This handout follows one small designed protein as it is altered, a swap or two at a time, against a single target. The target is a putative transcriptional regulator from Armatimonas, and the sequence shown may be only one domain of it. The binder is an 85-residue minibinder built from four helices.

Target sequence: MNGDFSRRERQLMDILYARGEASVAEIHAALSAPDGTGPSYNSVRKLLSILEEKGHLSHREAGRQYIYAPTRSPKTAARSALRGLLGTFFGGSPRELMATLLNDDETTVSPTELEALEALIAAARKESDDAPSSH

Starting design: SSKETRSNLRSFIIALLAFAAGEFDISEKLYYETKNRIIRNKDEELLNLFGPLFGKMDSFFDEGNEEVFEDIIEKLKKLLKKVYS

Computed backbone of the complex, before any changes:
């Protein structure tokens, strides 16, 4: 049984699902209001430990700090799903998929959609710049 | 309409691509905006086509349920073939 998360436990899990991973300090900062109200650092540590004991989180060490993450990682599943989509629809060519998605319509590209496309282009450029000596 | 189906499908695919590239905040924002647009449109055909996708995507974003991802991709592949074949 999953049981009911407390509201604070849910806030913590939402932060970690959105970020993928975070240190105790990063989670504490995320829960703190601009006026300085919010749970104490030690309260955050206790909640993370409880969620880990319940099996919802795991941690790794990075220097002297713990980095917490959900026990499931959407990144690995998303990359596998992306390859499947590309492999089936356009034979694994991301350029052809993007051309089809953008060239088909005269519909308006929303500001959020445009922002996402810009991020995809930036990621593709970084991958090309970081590639080994072979092309 | 066919144009609305293609536009919404494009947005969902771009949201997943952004996620795969590590752009998690913009991915979730795009998904949420697309979902809300379809719901507010009140077009029964769009809701029937995309409604099953919402439950699986919500489970992924809210609970980290990666087991639904294969189902999400298969649904999108069927829609892509239907719309662009």
């Amino acid at each position: 049984m999953n049981g009911d998360f407390s509201r604070r436990e849910r806030q913590l899990m939402d932060i970690l699902y959105a970020r993928g991973e975070a240190s105790v300090a990063e989670i504490h900062a995320a829960l703190s209001a601009p006026d300085g109200t919010g749970p104490s650092y030690n309260s955050v540590r206790k909640l993370l430990s409880i969620l880990e004991e319940k099996g919802h989180l795991s941690h790794r060490e990075a220097g002297r700090q713990y980095i917490y993450a959900p026990t499931r990682s959407p990144k690995t599943a998303a990359r596998s799903a992306l390859r499947g989509l590309l492999g089936t629809f356009f034979g694994g060519s991301p350029r052809e998929l993007m051309a089809t998605l953008l060239n088909d319509d005269e519909t308006t590209v929303s500001p959020t959609e445009l922002e996402a496309l810009e991020a995809l282009i930036a990621a593709a450029r970084k991958e090309s710049d970081d590639a080994p000596s072979s092309h | 309409s066919s144009k609305e189906t293609r536009s919404n499908l494009r947005s969902f695919i771009i949201a997943l691509l952004a996620f795969a590239a590590g752009e998690f905040d913009i991915s979730e924002k795009l998904y949420y905006e697309t979902k809300n647009r379809i719901i507010r449109n009140k077009d029964e055909e769009l809701l029937n086509l995309f409604g099953p996708l919402f439950g699986k995507m919500d489970s992924f974003f809210d609970e980290g349920n990666e087991e639904v991802f294969e189902d999400i991709i298969e649904k999108l592949k069927k829609l892509l073939k239907k719309v662009y074949s």

The site on the target is a greasy groove with a polar rim. Target residues L82, L85, F89, L101, L117 and L120 offer nonpolar surface, A77, A78 and A81 line one end, and D104, T107, T112 and E113 supply charge and polarity. In the starting design, the binder's helix 1 runs along the groove, with helices 2 and 4 on either side. Helix 3 makes no steady contact with the target.

The structures here are computed, and so is every verdict on whether a swap strengthens, weakens or preserves binding; nothing is measured. Each mutant is compared with the working design, meaning the best so far, and replaces it only if it is predicted to bind better.

## E33->R + F60->M

Q: In helix 2, binder E33 packs against target T112 and hydrogen-bonds to it. F60, in helix 3, has no steady target contact. Does E33->R + F60->M bring about stronger binding than the working design?

A: No, binding is predicted to weaken, so the working design stays. R33 keeps both contacts with T112, M60 still touches nothing, and the binder shifts in its seat. The contacts don't explain the loss, and the pair doesn't show which swap matters.

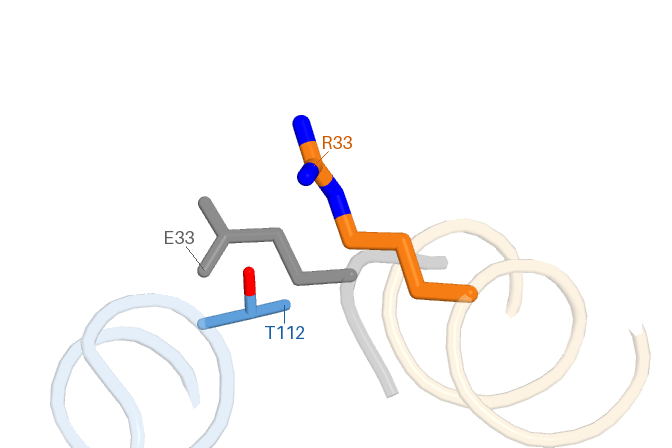
Binder swap E33->R beside target T112, with the old side chain gray, the new one orange and the target blue. Throughout, dashed lines are the polar contacts of just the one model drawn; only those that persist from model to model count as bonds in the text.

## R10->L

Q: Binder R10, in helix 1, lies against target L101, hydrogen-bonds to T107 and forms a salt bridge with E113. Choose one label for R10->L: beneficial, detrimental or neutral.

A: Detrimental, by prediction; the swap is dropped. L10 packs on F90 and L101 but has neither polar link. Extra greasy contact probably doesn't repay the loss of a charge facing E113.

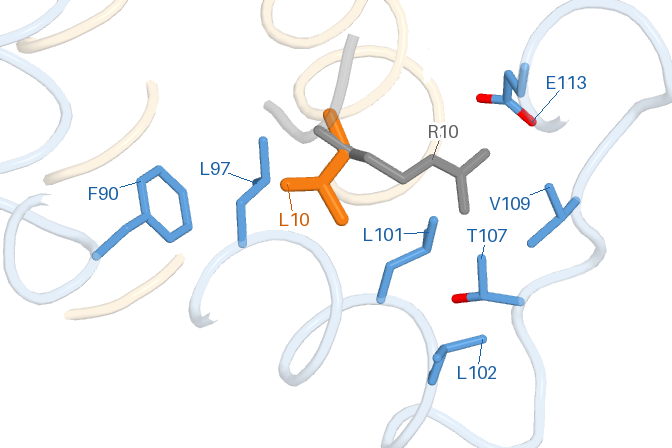
Binder swap R10->L among target residues F90, L101, T107 and E113.

## R10->E + L30->V

Q: R10 is again the residue tied to T107 and E113. L30, in helix 2, packs on target T112 and E113. Does the R10->E + L30->V mutant hold on to the target more tightly?

A: Seemingly not; its predicted grip loosens, and the working design stands. E10 touches only L101, while V30 keeps L30's contacts. K3 gains a salt bridge with E106, but K29 loses T112. A negative E10 near the negative E113 is a likely problem, though the pair leaves each swap's share open.

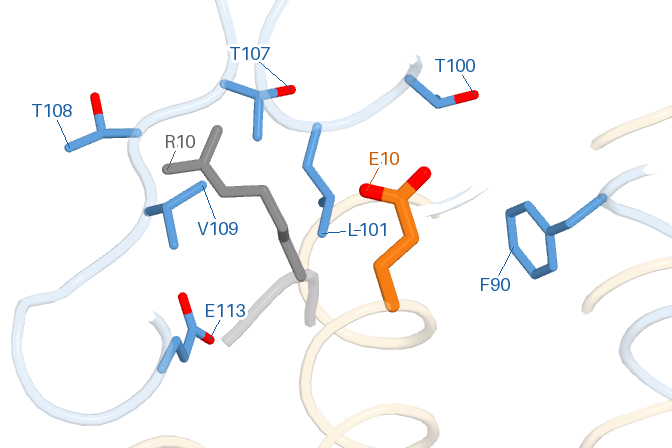
Binder swap R10->E near target residues L101, T107 and E113.

## F24->D + K29->T

Q: Both residues sit in helix 2. F24 has no steady target contact, and K29 packs on target T112. Characterise the effect of F24->D + K29->T on binding to the target.

A: Neutral: predicted binding is essentially unaltered, so neither swap is carried forward. D24 forms salt bridges with K75 and R79, while T29 only grazes T112. The new charge pairs may offset what is lost at position 29, but the two effects can't be separated.

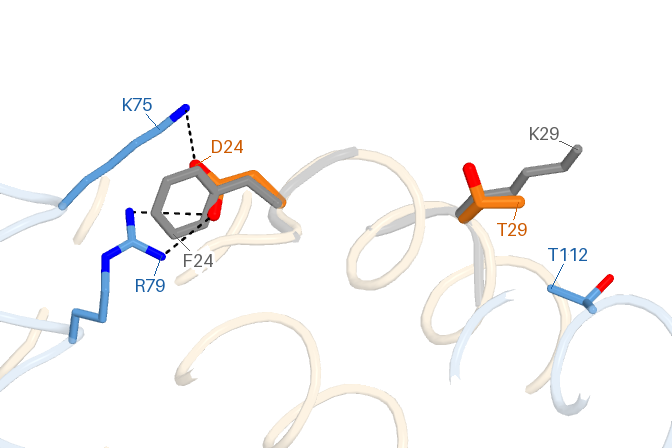
Binder swaps F24->D and K29->T near target residues K75, R79 and T112, with the old binder laid onto the new pose.

## K81->Y

Q: Binder K81, near the end of helix 4, just grazes target F89. Is K81->Y an upgrade?

A: No, more of a sidegrade in the predictions, and the working design is kept. Y81 has no steady target contact. Nearby, Y84 gains L101 while I73 loses L85. A position that contributes so little probably has little to lose.

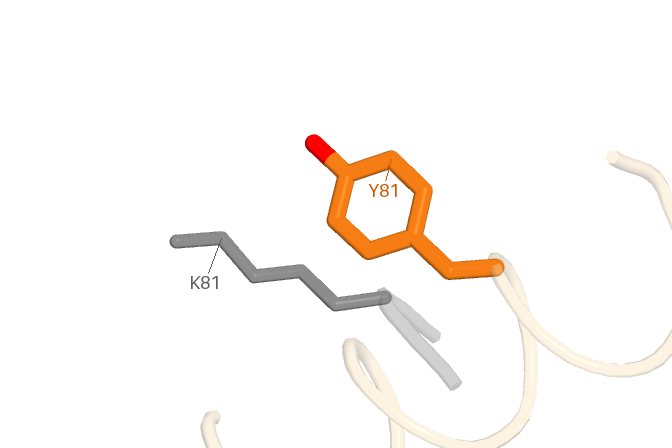
Binder swap K81->Y, with no target residue close enough to be drawn.

## A21->L

Q: Binder A21, in helix 1, lightly brushes target L120 and A123. Following A21->L, how does the binder compare with the working design?

A: It is predicted to bind worse, and the swap is set aside. L21 packs firmly on L120 and A123, but the whole binder shifts and I73 loses L85. E66 picks up a salt bridge with K75. The larger side chain may be crowding a close approach.

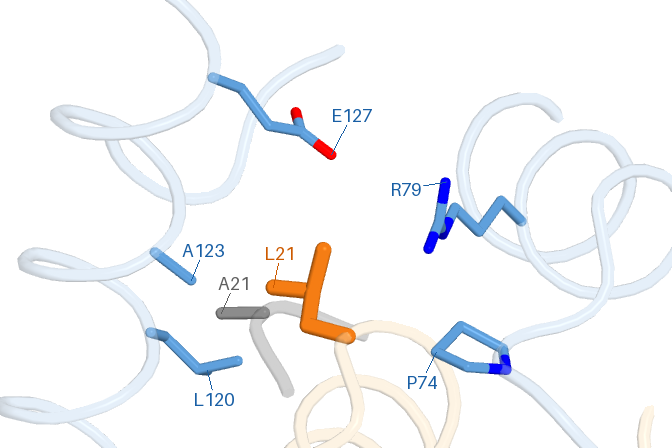
Binder swap A21->L beside target residues R79, L120 and A123.

## R10->N

Q: This swap returns to R10, with its hydrogen bond to target T107 and salt bridge to E113. Does R10->N bring about stronger binding than the working design?

A: No, weaker binding is predicted, and R10 stays. N10 still packs on L101, and I14 now reaches L101 too, but both polar links are gone. N is polar yet shorter and uncharged, so it probably can't stand in for R here.

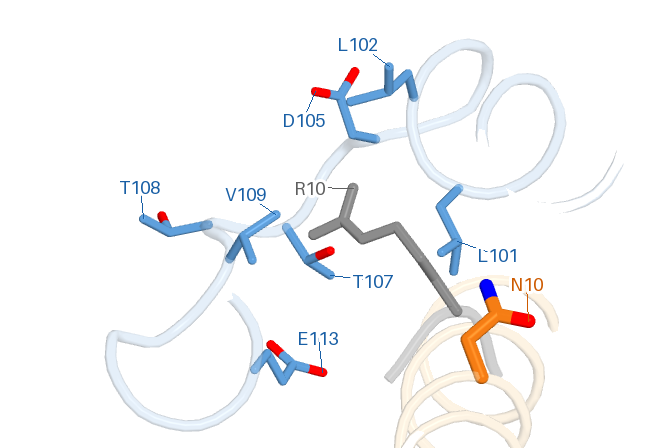
Binder swap R10->N near target residues L101, T107 and E113.

## L30->E

Q: Binder L30, in helix 2, packs on target T112 and E113. Choose one label for L30->E: beneficial, detrimental or neutral.

A: Detrimental, and strongly so in the predictions; L30 remains. The model finds no dependable placement for this mutant, so its contacts can't be read. A negative side chain beside E113 is a plausible cause.

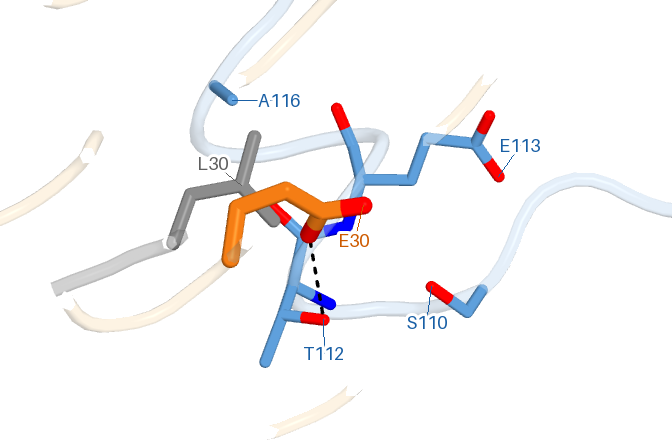
Binder swap L30->E near target residues T112, E113 and A116.

## I14->S + L17->V

Q: Both residues face the groove from helix 1. I14 packs on target E113 and L117, and L17 on L82 and L120. Does the I14->S + L17->V mutant hold on to the target more tightly?

A: Seemingly not; its predicted grip loosens badly, and both swaps are rejected. Again the model can't place the binder reliably. Both swaps remove nonpolar bulk, which probably hurts in a greasy groove, but their shares are unknown.

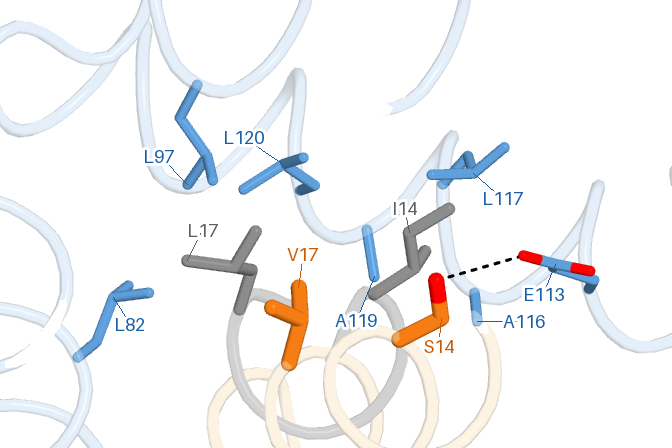
Binder swaps I14->S and L17->V among target residues L82, E113, L117 and L120.

## L80->K

Q: Binder L80, in helix 4, packs on target F89. Characterise the effect of L80->K on binding to the target.

A: Neutral: predicted binding is about the same, and L80 is retained. K80 still packs on F89, and L17 gains L97. The long carbon chain of K can probably cover F89 much as L does.

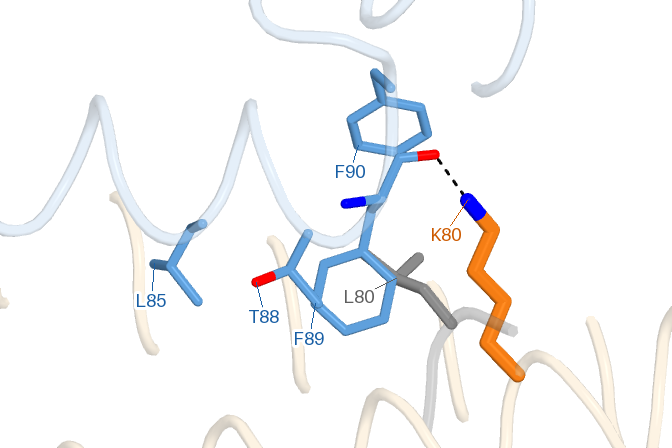
Binder swap L80->K beside target residues L85, F89 and F90.

## R10->K + I14->L

Q: R10 bonds to target T107 and E113, and I14 packs on E113 and L117. Is R10->K + I14->L an upgrade?

A: No, a downgrade by prediction, so the working design is unchanged. K10 packs on L97, T100 and L101 and pairs with D104 instead of E113. L14 reaches E113, A116, L117 and L120. Positive charge alone seems not to replace R10's links, though I14->L may share the blame.

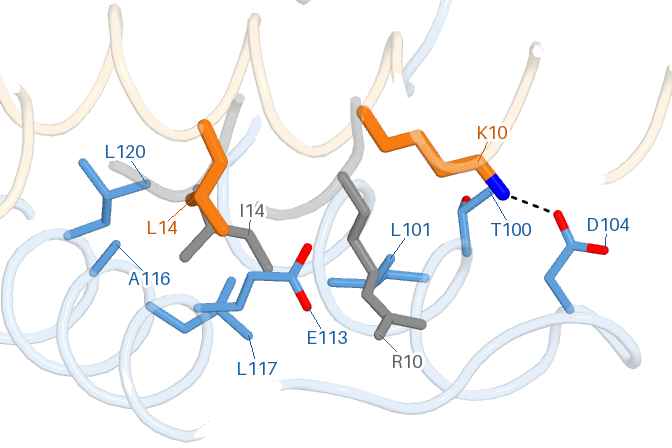
Binder swaps R10->K and I14->L near target residues L101, D104, E113 and L117.

## A21->G + E63->Y

Q: A21 grazes target L120 and A123 from helix 1. E63, in helix 3, has no steady target contact. Following A21->G + E63->Y, how does the binder compare with the working design?

A: It is predicted to bind comparably, so neither swap is kept. G21 only grazes R79 and L120, while Y63 packs on target Y17. F19 gains L82 and I73 loses L85. The new aromatic contact brings no clear benefit, at least in this pair.

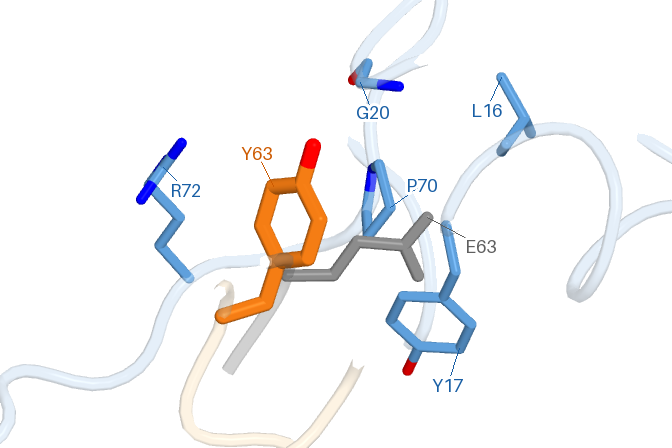
Binder swap E63->Y near target residues Y17, P70 and R72, with the old binder laid onto the new pose.

## L30->S

Q: L30 still packs on target T112 and E113. Does L30->S bring about stronger binding than the working design?

A: No, binding is predicted to weaken greatly, and L30 stays. No trustworthy placement emerges, so there are no contacts to compare. S is small and polar, and the loss of nonpolar bulk is the likely trouble.

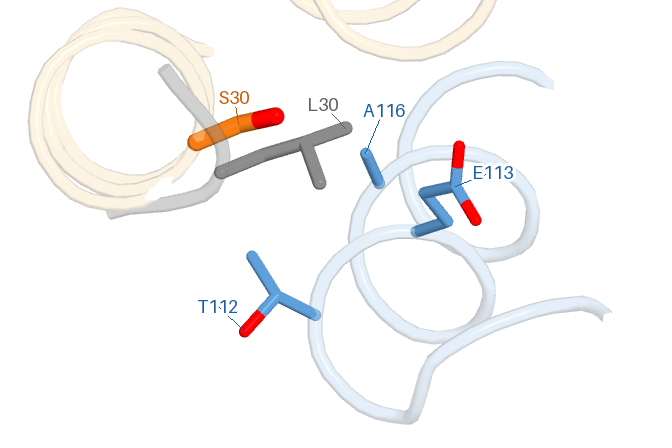
Binder swap L30->S near target residues T112, E113 and A116.

## S7->H

Q: Binder S7, in helix 1, packs on target T107. Choose one label for S7->H: beneficial, detrimental or neutral.

A: Detrimental, according to the prediction; S7 is kept. H7 packs on the same T107, so the contacts don't explain the result. The bulkier ring may simply fit less well.

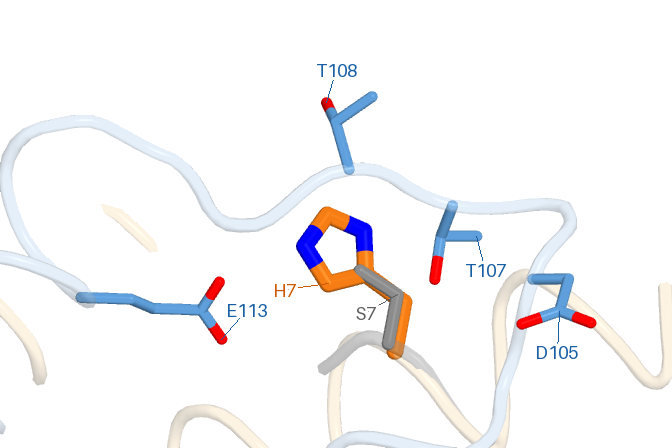
Binder swap S7->H beside target residues T107, T108 and E113.

## S7->Q + R10->L

Q: S7 packs on target T107, and R10 links to T107 and E113. Does the S7->Q + R10->L mutant hold on to the target more tightly?

A: Seemingly not; its predicted grip loosens, and both swaps are discarded. Q7 keeps T107, and L10 packs on F90, L97 and L101. R10->L is unfavourable by itself and probably contributes here; the effect of S7->Q isn't isolated.

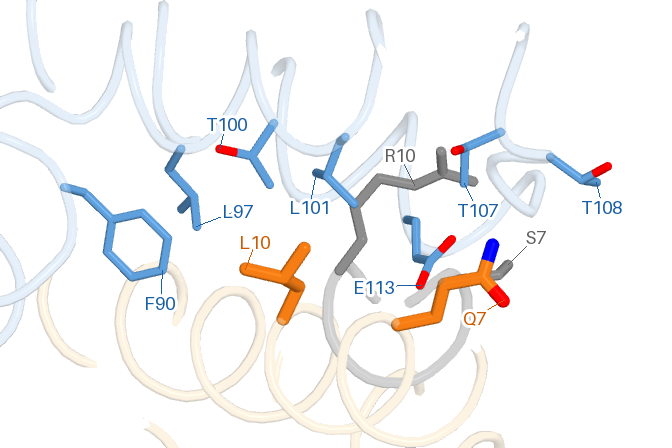
Binder swaps S7->Q and R10->L near target residues F90, L101, T107 and E113.

## L53->A

Q: Binder L53 sits in helix 3 and has no steady target contact. Characterise the effect of L53->A on binding to the target.

A: Favourable: binding is predicted to improve greatly, and this mutant becomes the working design. A53 doesn't touch the target either, but the binder shifts. I14 gains L101 and A116, and L17 gains F90, while R10 no longer packs on L101 and I73 loses L85. The smaller side chain may let the helices settle differently, an indirect effect that the contacts can only suggest.

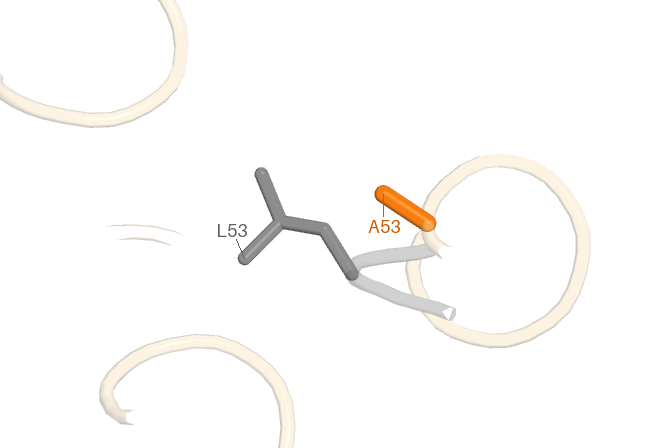
Binder swap L53->A, with no target residue close enough to be drawn.

## L17->F

Q: In the new working design, binder L17 packs on target F90, L101 and L120. Is L17->F an upgrade?

A: No, a severe downgrade in the predictions, so L17 stays. F17 packs on L82, L86, L97 and L120, but the binder shifts: I14 loses L101, A21 loses L82 and F69 loses A77. The larger ring probably can't fit without disturbing its neighbours.

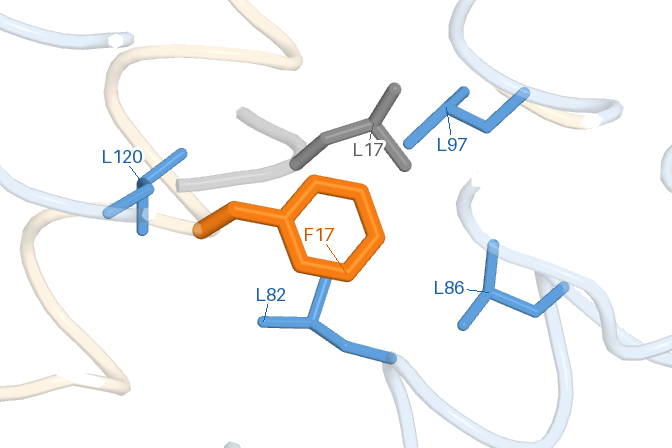
Binder swap L17->F among target residues L82, L86, L97 and L120, with the old binder laid onto the new pose.

## D71->E + L76->A

Q: Both residues are in helix 4. D71 has no steady target contact, and L76 packs on target L85. Following D71->E + L76->A, how does the binder compare with the working design?

A: It is predicted to bind better, and both swaps are carried forward. Neither new residue touches the target steadily. L17 takes up contact with L85 but gives up L101, S11 packs on E113, and A20 packs on A81. Trimming L76 may make room for this rearrangement, but the pair doesn't prove it.

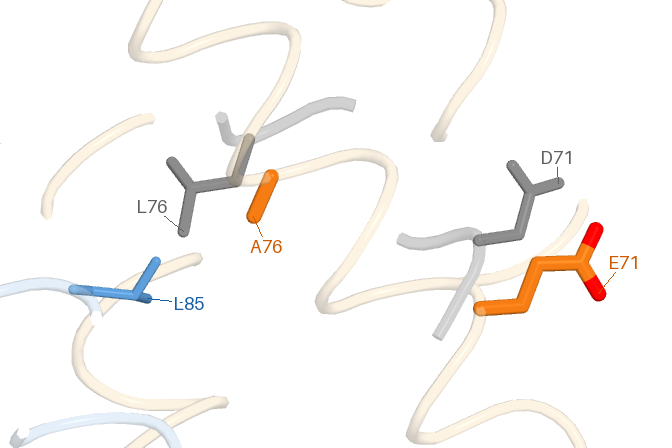
Binder swaps D71->E and L76->A near target L85.

## F24->M

Q: In the updated working design, binder F24 packs on target P74 from helix 2. Does F24->M bring about stronger binding than the working design?

A: No, much weaker binding is predicted, and F24 stays. M24 keeps P74 and adds Y17, so its own contacts don't explain the drop. The binder shifts, however: L17 loses L85 and F90, and A20 loses A81. That disturbance along helix 1 may be the cost.

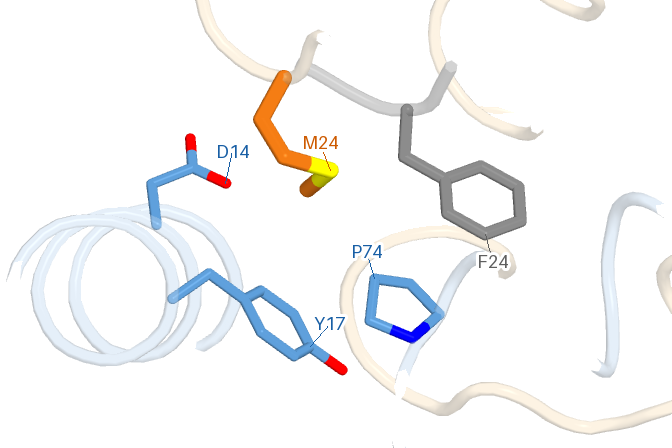
Binder swap F24->M near target residues D14, Y17 and P74, with the old binder laid onto the new pose.

## The design that remains

The overall best is the starting design with L53->A, D71->E and L76->A. It is predicted to bind far better than the start.

Final design: SSKETRSNLRSFIIALLAFAAGEFDISEKLYYETKNRIIRNKDEELLNLFGPAFGKMDSFFDEGNEEVFEEIIEKAKKLLKKVYS

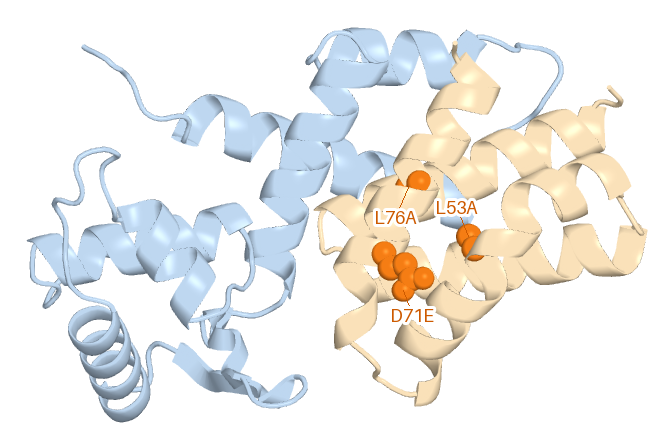
The whole final complex, with the target pale blue, the binder pale orange and the side chains that differ from the start shown as orange spheres.

## What this target wants from a binder

The predictions favor R at binder position 10, where it bonds to target T107 and E113. L, N and, in pairs, E and K all fare worse, so neither greasy contact nor positive charge alone seems enough.

They also favor nonpolar side chains of the right size facing the groove. L17 suits L85, F90 and L120; F is far worse there, and V fails alongside I14->S. I14 suits L101, A116 and L117, though its swaps are tested only in pairs. L30 should stay nonpolar beside T112 and E113, since E and S are both strongly unfavourable.

Small residues are the safer choice at positions 7 and 21: H7 and L21 lose ground despite keeping or gaining contact. Position 24 depends on its setting, with D tolerated in an early pair and M costly later. Positions 80 and 81, near F89, look more forgiving.

Finally, look beyond the interface. L53->A helps without touching the target, and D71->E + L76->A helps as a pair while giving up a direct contact. What the predictions favor is a well-seated helix 1, not the most contact at any one position.